# Mutating a minibinder against a RelE/ParE family toxin

The target, a RelE/ParE family toxin from a type II toxin-antitoxin system in Planctomycetota: MSLRLVILPRAELDVAAIFNYIHERNAKGALDWLTAFEVASTKTVNFPESYSLAPEDLSLNRQVRQFFFRTRKGHMYRGLFVVVGDELRVLRVRGKGQPPLAEDELDDSE

The starting minibinder, 88 residues long: NDDDDDDDDDDEIIIIIRRLIRLLRRILERLKESSSSSSASNSIIIRAFKQLFEKTKEVIKDSNLSSSVREELMRELSEIQKEYESLQ

Co-folded model of the target and the binder:
Amino acid sequence: MSLRLVILPRAELDVAAIFNYIHERNAKGALDWLTAFEVASTKTVNFPESYSLAPEDLSLNRQVRQFFFRTRKGHMYRGLFVVVGDELRVLRVRGKGQPPLAEDELDDSE
Amino acid sequence: NDDDDDDDDDDEIIIIIRRLIRLLRRILERLKESSSSSSASNSIIIRAFKQLFEKTKEVIKDSNLSSSVREELMRELSEIQKEYESLQ
């Protein structure tokens, strides 16, 4: 019954880009941000059905859910995920204020 | 040792560095796949990889980890770098 957390390729690029951006301004803040991401994403495997559907799922109906995280002084971020088989797949990581993703930006096949 | 409580979380920093290394390896795998496709997409991926690689080195360097642990982590980065250079 244990799910395996999988960060899909596009989400990994999102994480790298955000980490790089924060680290250039605040190295400690980038570490804190990555810690917050790891804690939040790891928690999702325990009870993934308890997380709300992402706004993007309204038009997709693929059970795309979201988890939120932030650092103490940072902006809110969210990770979008689906469960496929025994894997919890993180599709994308974005700032909360960014516009909803298009369907082709949420590929879960990789 | 009045700074043990402030930022001396070796377990947390090791976990973070390992996450960074894993991220580098997965981006490298994407570079291998995209080397036969669009060169514009490759430029974005290459920039993300190079920036993350240098920042990961900085994180290891600035950590309070033991020299043996830092050497192990730097060895992993060296292997990633060699693999990246073989694509170029």

The site is mostly helical. It includes the target's hydrophobic L13, F19, L31 and L34, along with polar E12, N20, H23 and E24. The binder meets it with two helices, the first contributing residues from I16 to R30 and the second from I45 to V59.

Every structure and binding effect here is a computational prediction, not a measurement. Each variant is made from the baseline, the best design so far, and compared with it.

## I to V at position 15, A to G at position 48

Binder I15 grazes target E38, and A48 makes a backbone hydrogen bond to target N20. Is trimming both harmful or helpful?

Prediction: Harmful, apparently. Both contacts survive, so they don't explain the drop. Glycine may destabilize the second helix, though neither mutation is tested alone.

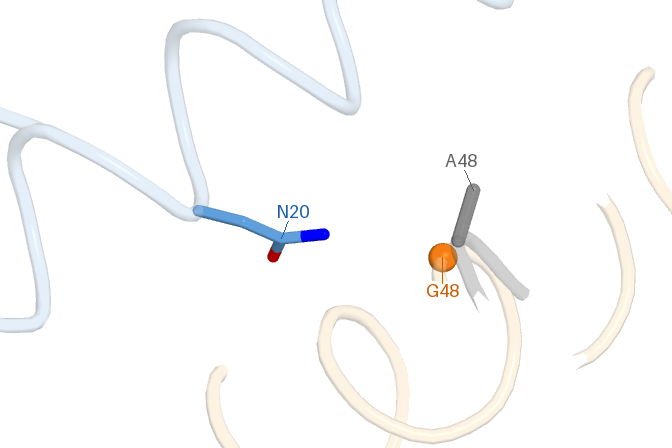
A to G at position 48 beside target N20, with the old side chain gray, the new one orange and target residues blue. Throughout, dashed lines are the polar contacts of just the one model drawn; the discussion ignores those that don't recur across predictions.

## R to Q at position 30, K to L at position 55

Binder R30 rests on target P9 and forms a salt bridge with E110, while K55 lies against target N20, H23 and E24. What's the binding outcome of replacing both?

Prediction: A large reduction. The binder has no reliable placement. Losing two positive charges near glutamates could be responsible, but their shares can't be separated.

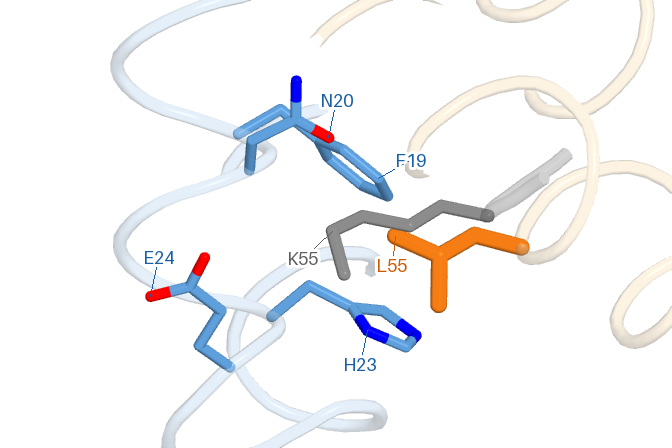
K to L at position 55, with target F19, N20, H23 and E24.

## L to T at position 52

Binder L52 packs against target F19 and hydrogen-bonds through the backbone to N20. Would threonine tighten or loosen the grip?

Prediction: Loosen it. A hydrogen bond to N20 remains, but the F19 contact goes. Threonine is probably too short and polar to cover the aromatic ring.

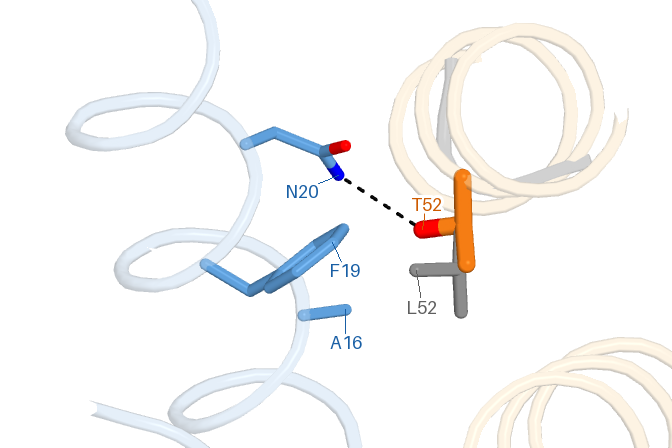
L to T at position 52, with target A16, F19 and N20.

## L to F at position 20

Binder L20 nestles against target F19 and L34. Is a larger hydrophobic residue harmful or helpful?

Prediction: Very harmful, apparently. No dependable binding pose emerges, suggesting that a rigid ring fits poorly in leucine's space.

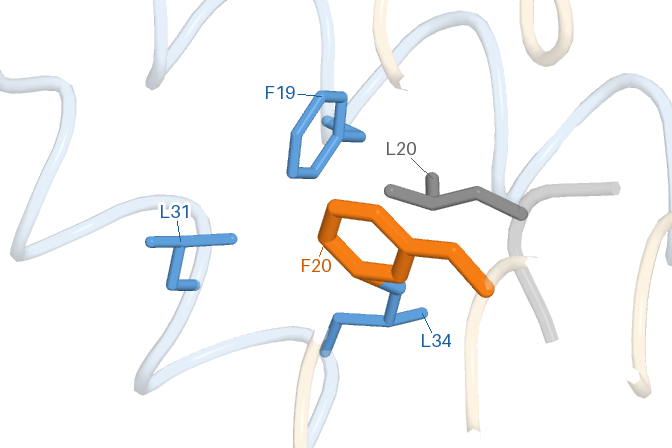
L to F at position 20, with target F19, L31 and L34.

## L to V at position 52

Binder L52 touches target F19 and N20. What's the binding outcome of valine here?

Prediction: A large reduction. The model can't settle on a complex. Like threonine, valine is short and branches next to the backbone, so hydrophobicity alone seems insufficient.

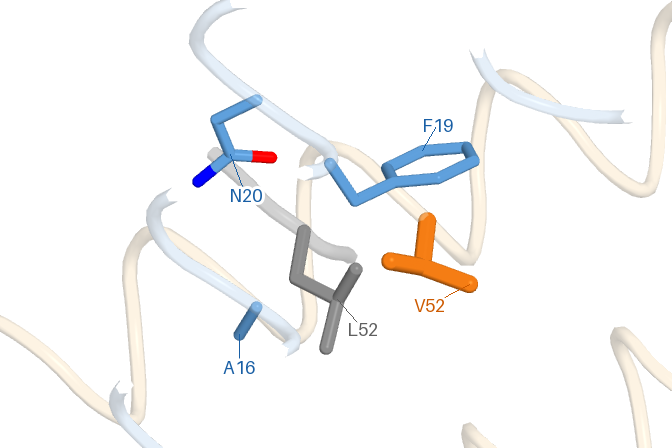
L to V at position 52, with target A16, F19 and N20.

## L to E at position 20, L to F at position 23

Binder L20 contacts target F19 and L34, and L23 sits on target E12, V15 and A16. Would this pair tighten or loosen the grip?

Prediction: Loosen it. The binder docks differently, with E20 hydrogen-bonding to target H23 and F23 against target F19, H23, A27 and L31. A charge in the hydrophobic patch, extra bulk, or both may disfavor the original arrangement.

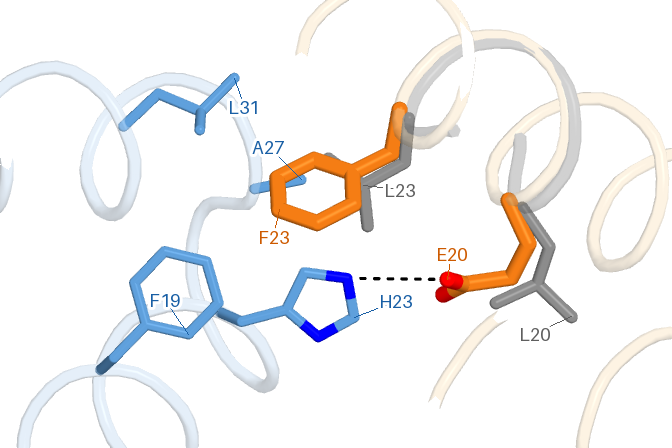
L to E at position 20 and L to F at position 23, with target F19, H23, A27 and L31 and the old binder laid onto the variant's pose.

## R to H at position 26

Binder R26 lies along target E12 and forms a salt bridge with it. Is histidine harmful or helpful?

Prediction: Harmful, apparently. H26 still touches E12, but a hydrogen bond replaces the salt bridge. Shorter and mostly neutral, histidine is likely a poorer partner for glutamate.

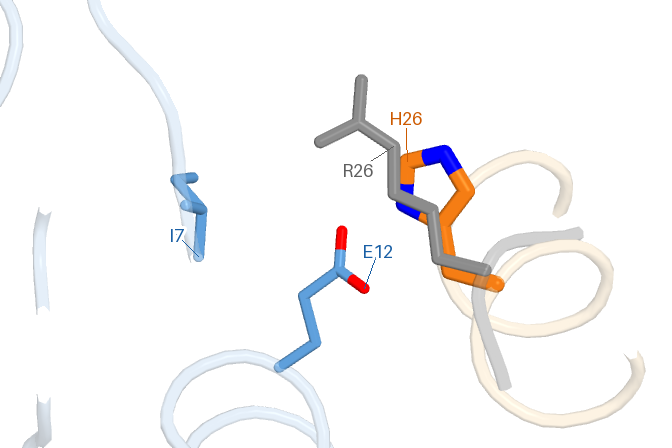
R to H at position 26, with target I7 and E12.

## R to S at position 19

Binder R19 leans on target L34. What's the binding outcome of serine?

Prediction: No meaningful shift. S19 gives up L34 and gains a hydrogen bond to target E38, perhaps an even trade. The baseline keeps arginine.

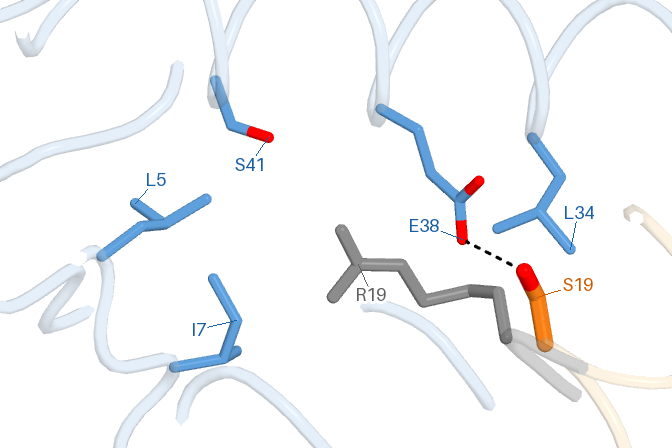
R to S at position 19, with target L5, I7, L34, E38 and S41.

## I to L at position 16, R to T at position 30

Binder I16 touches target L31, and R30 contacts target P9 and E110. Would these mutations tighten or loosen the grip?

Prediction: Loosen it. L16 keeps L31 and adds target T35, while T30 keeps P9 but loses the salt bridge. The missing charge is a plausible cause, though it isn't isolated.

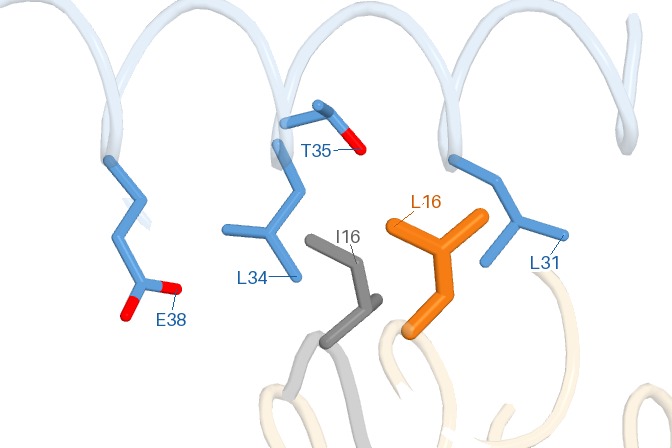
I to L at position 16, with target L31, L34, T35 and E38.

## R to M at position 19

Binder R19 packs against target L34. Is methionine harmful or helpful?

Prediction: Helpful, apparently. M19 keeps L34 and also reaches target F37 and E38. Its flexible, nonpolar chain probably covers this surface better than arginine or serine does. M19 joins the baseline.

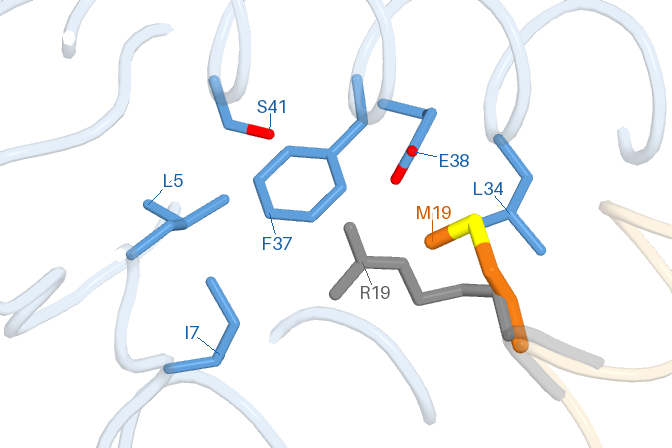
R to M at position 19, with target L5, I7, L34, F37, E38 and S41.

## L to V at position 52, alongside M19

Binder L52 still meets target F19 and N20. What's the binding outcome of valine on the updated baseline?

Prediction: A large reduction. The binder's position is again uncertain. M19 doesn't seem to compensate for valine's shorter reach.

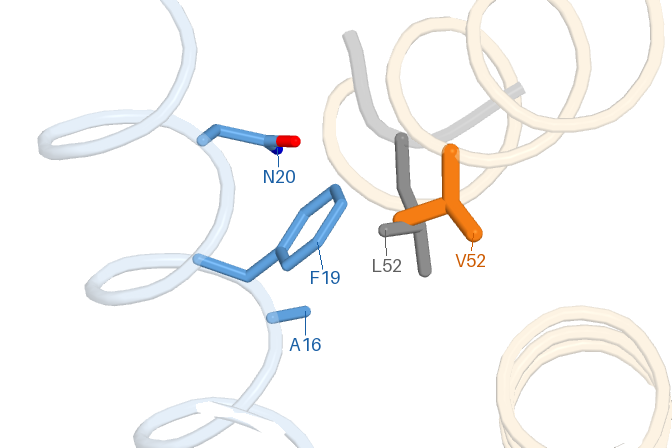
L to V at position 52, with target A16, F19 and N20.

## I to A at position 13, L to I at position 52

Binder I13 just brushes target L31, while L52 engages target F19 and N20. Would this pair tighten or loosen the grip?

Prediction: Loosen it greatly. A13 has no consistent contact, I52 sits on target A16 and F19, and the binder shifts. Its K55 gains target L31, but its A48, I52 and K55 all lose N20, and R30 leaves P9. Isoleucine shares the branching of valine and threonine, which may be the trouble, although A13 could contribute.

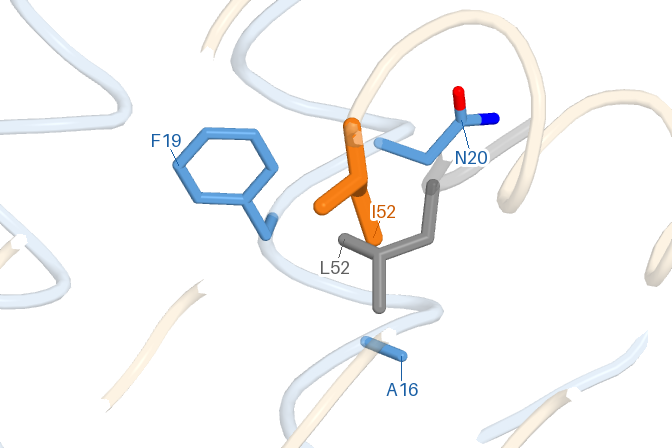
L to I at position 52, with target A16, F19 and N20.

## L to A at position 20, Q to F at position 51

Binder L20 presses on target F19 and L34, and Q51 skims target N20 and E24. Is changing both harmful or helpful?

Prediction: Very harmful, apparently. No convincing docking is found. Alanine may leave a hydrophobic gap, and phenylalanine may crowd polar neighbors. Either could account for the result.

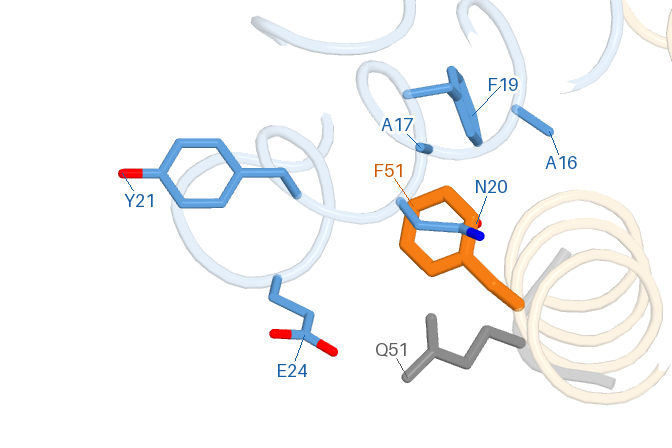
Q to F at position 51, laid onto the baseline's pose, with target A16, A17, F19, N20, Y21 and E24.

## V to I at position 59

Binder V59 rests against target L31. What's the binding outcome of adding one carbon?

Prediction: A reduction. I59 contacts target F19 instead of L31, hinting that a larger side chain can't sit where valine does.

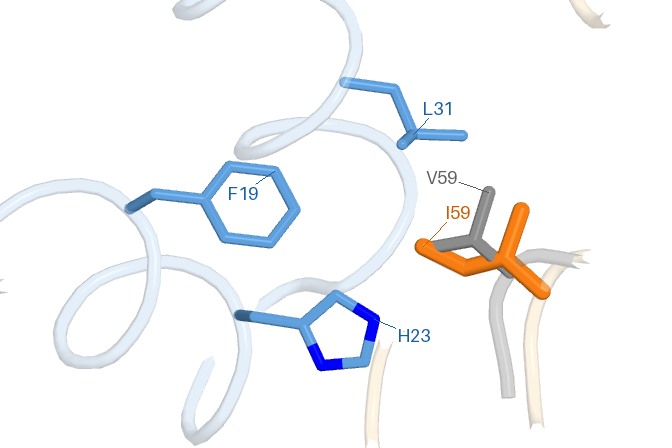
V to I at position 59, with target F19, H23 and L31.

## L to F at position 20, E to D at position 58

Binder L20 contacts target F19 and L34, and E58 lies against target H23. Would these mutations tighten or loosen the grip?

Prediction: Loosen it greatly. The modelled complex becomes unreliable. F20 did this alone on the starting design, so it is the likely cause, and D58's effect stays unknown.

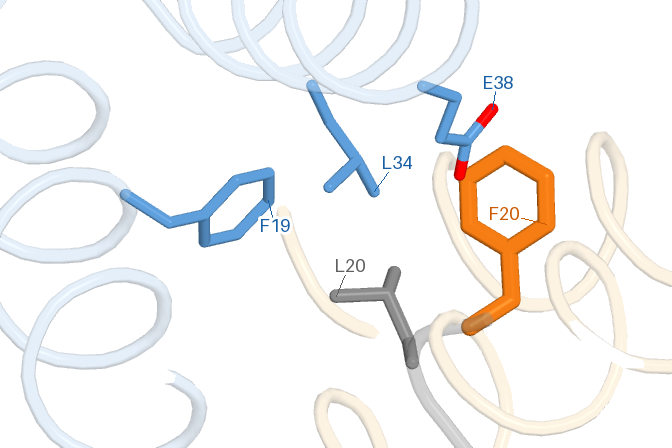
L to F at position 20, with target F19, L34 and E38.

## E to K at position 12

The binder's own E12 has no lasting contact with the target. Is reversing its charge harmful or helpful?

Prediction: Helpful, apparently. K12 makes no consistent contact either, so the contacts offer no explanation. It might ease long-range repulsion between the binder's acidic N-terminus and the target's acidic residues. K12 is carried forward.

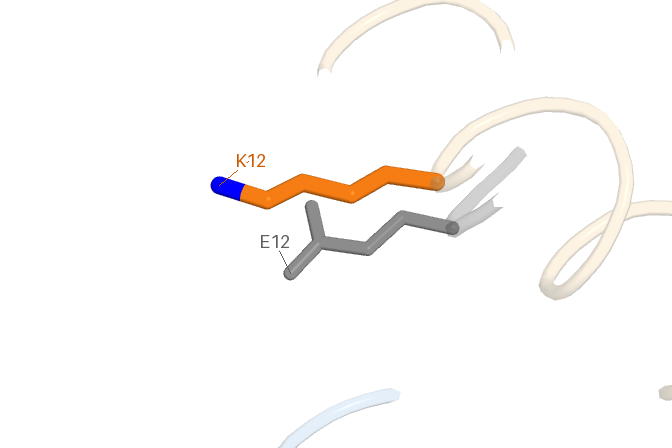
E to K at position 12, with no target residue close enough to draw.

## Q to A at position 51, V to M at position 59

Binder Q51 packs against target N20, and V59 against target L31. What's the binding outcome of replacing both?

Prediction: A large reduction. The binder finds no well-defined position. Alanine may lose N20, and methionine, like isoleucine, may be too large at 59, but the effects can't be separated.

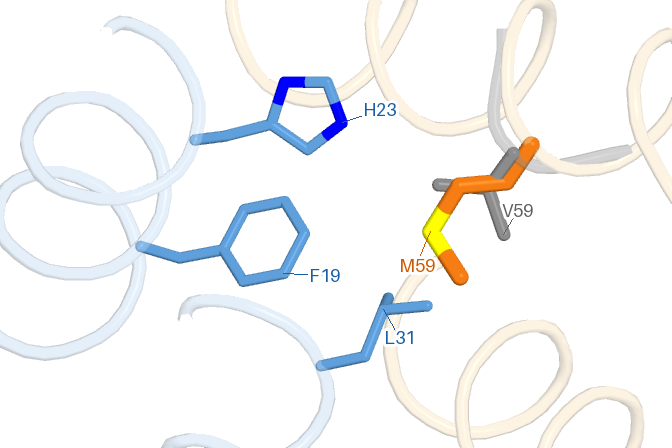
V to M at position 59, laid onto the baseline's pose, with target F19, H23 and L31.

## I to H at position 15, I to Q at position 44

In this baseline, neither binder isoleucine touches the target consistently. Would polar replacements tighten or loosen the grip?

Prediction: Tighten it. H15 packs against target E38 and hydrogen-bonds to it, while Q44 makes no regular contact. The new bond is a plausible reason, but removing an exposed hydrophobic residue at 44 could also help. Both mutations enter the baseline.

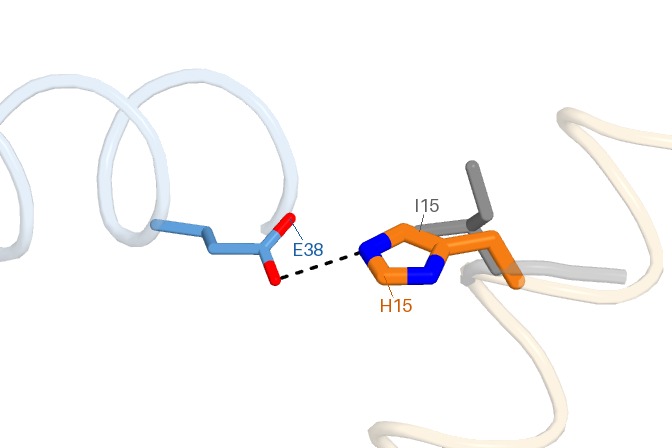
I to H at position 15, with target E38.

## I to T at position 16

Binder I16 sits on target L31. Is threonine harmful or helpful?

Prediction: Neither, apparently. T16 keeps L31, perhaps through its methyl group, though binder R26 loses a hydrogen bond to the backbone of target I7. The baseline keeps isoleucine.

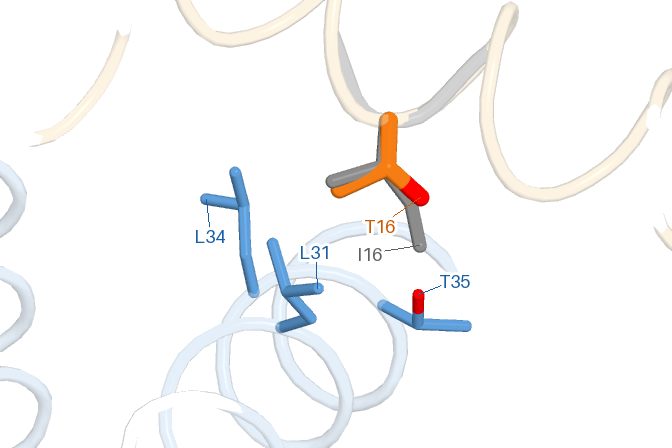
I to T at position 16, with target L31, L34 and T35.

## The final design

The best design carries E to K at position 12, I to H at position 15, R to M at position 19 and I to Q at position 44. It is predicted to bind far better than the start, with a confidently modelled interface.

Its sequence: NDDDDDDDDDDKIIHIIRMLIRLLRRILERLKESSSSSSASNSQIIRAFKQLFEKTKEVIKDSNLSSSVREELMRELSEIQKEYESLQ

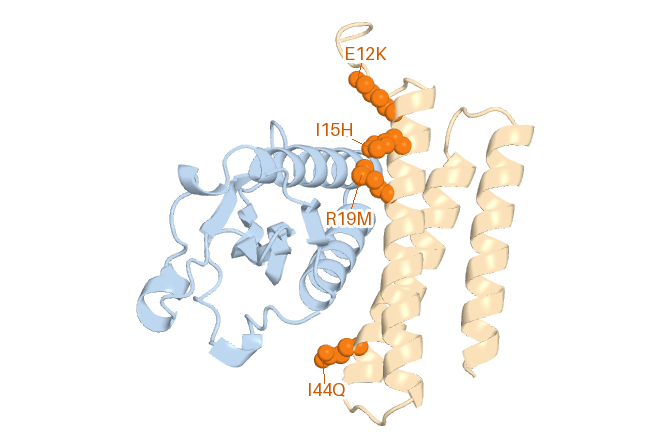
The final complex, with the target pale blue, the binder pale orange and side chains that differ from the start as orange spheres.

## What this target wants

The predictions favor a closely fitted hydrophobic center: binder L20 on target F19 and L34, L52 on target F19, and V59 on target L31. Binder L23 extends it to target A16, and I27 and I45 to target L13, though these three are never mutated alone. Methionine suits position 19, over target L34 and E38, while position 16 accepts isoleucine or threonine.

Around that center, they favor polar and charged partners. Binder R26 pairs with target E12, and K55 with target E24. Binder Q51 and R30 rest on target N20 and P9, and H15 hydrogen-bonds to target E38. Only R26 among these is tested alone. Away from direct contact, lysine is preferred to glutamate at binder position 12.

The predictions argue against phenylalanine at binder position 20, side chains that branch next to the backbone at 52, extra bulk at 59, and giving up the salt bridge at 26.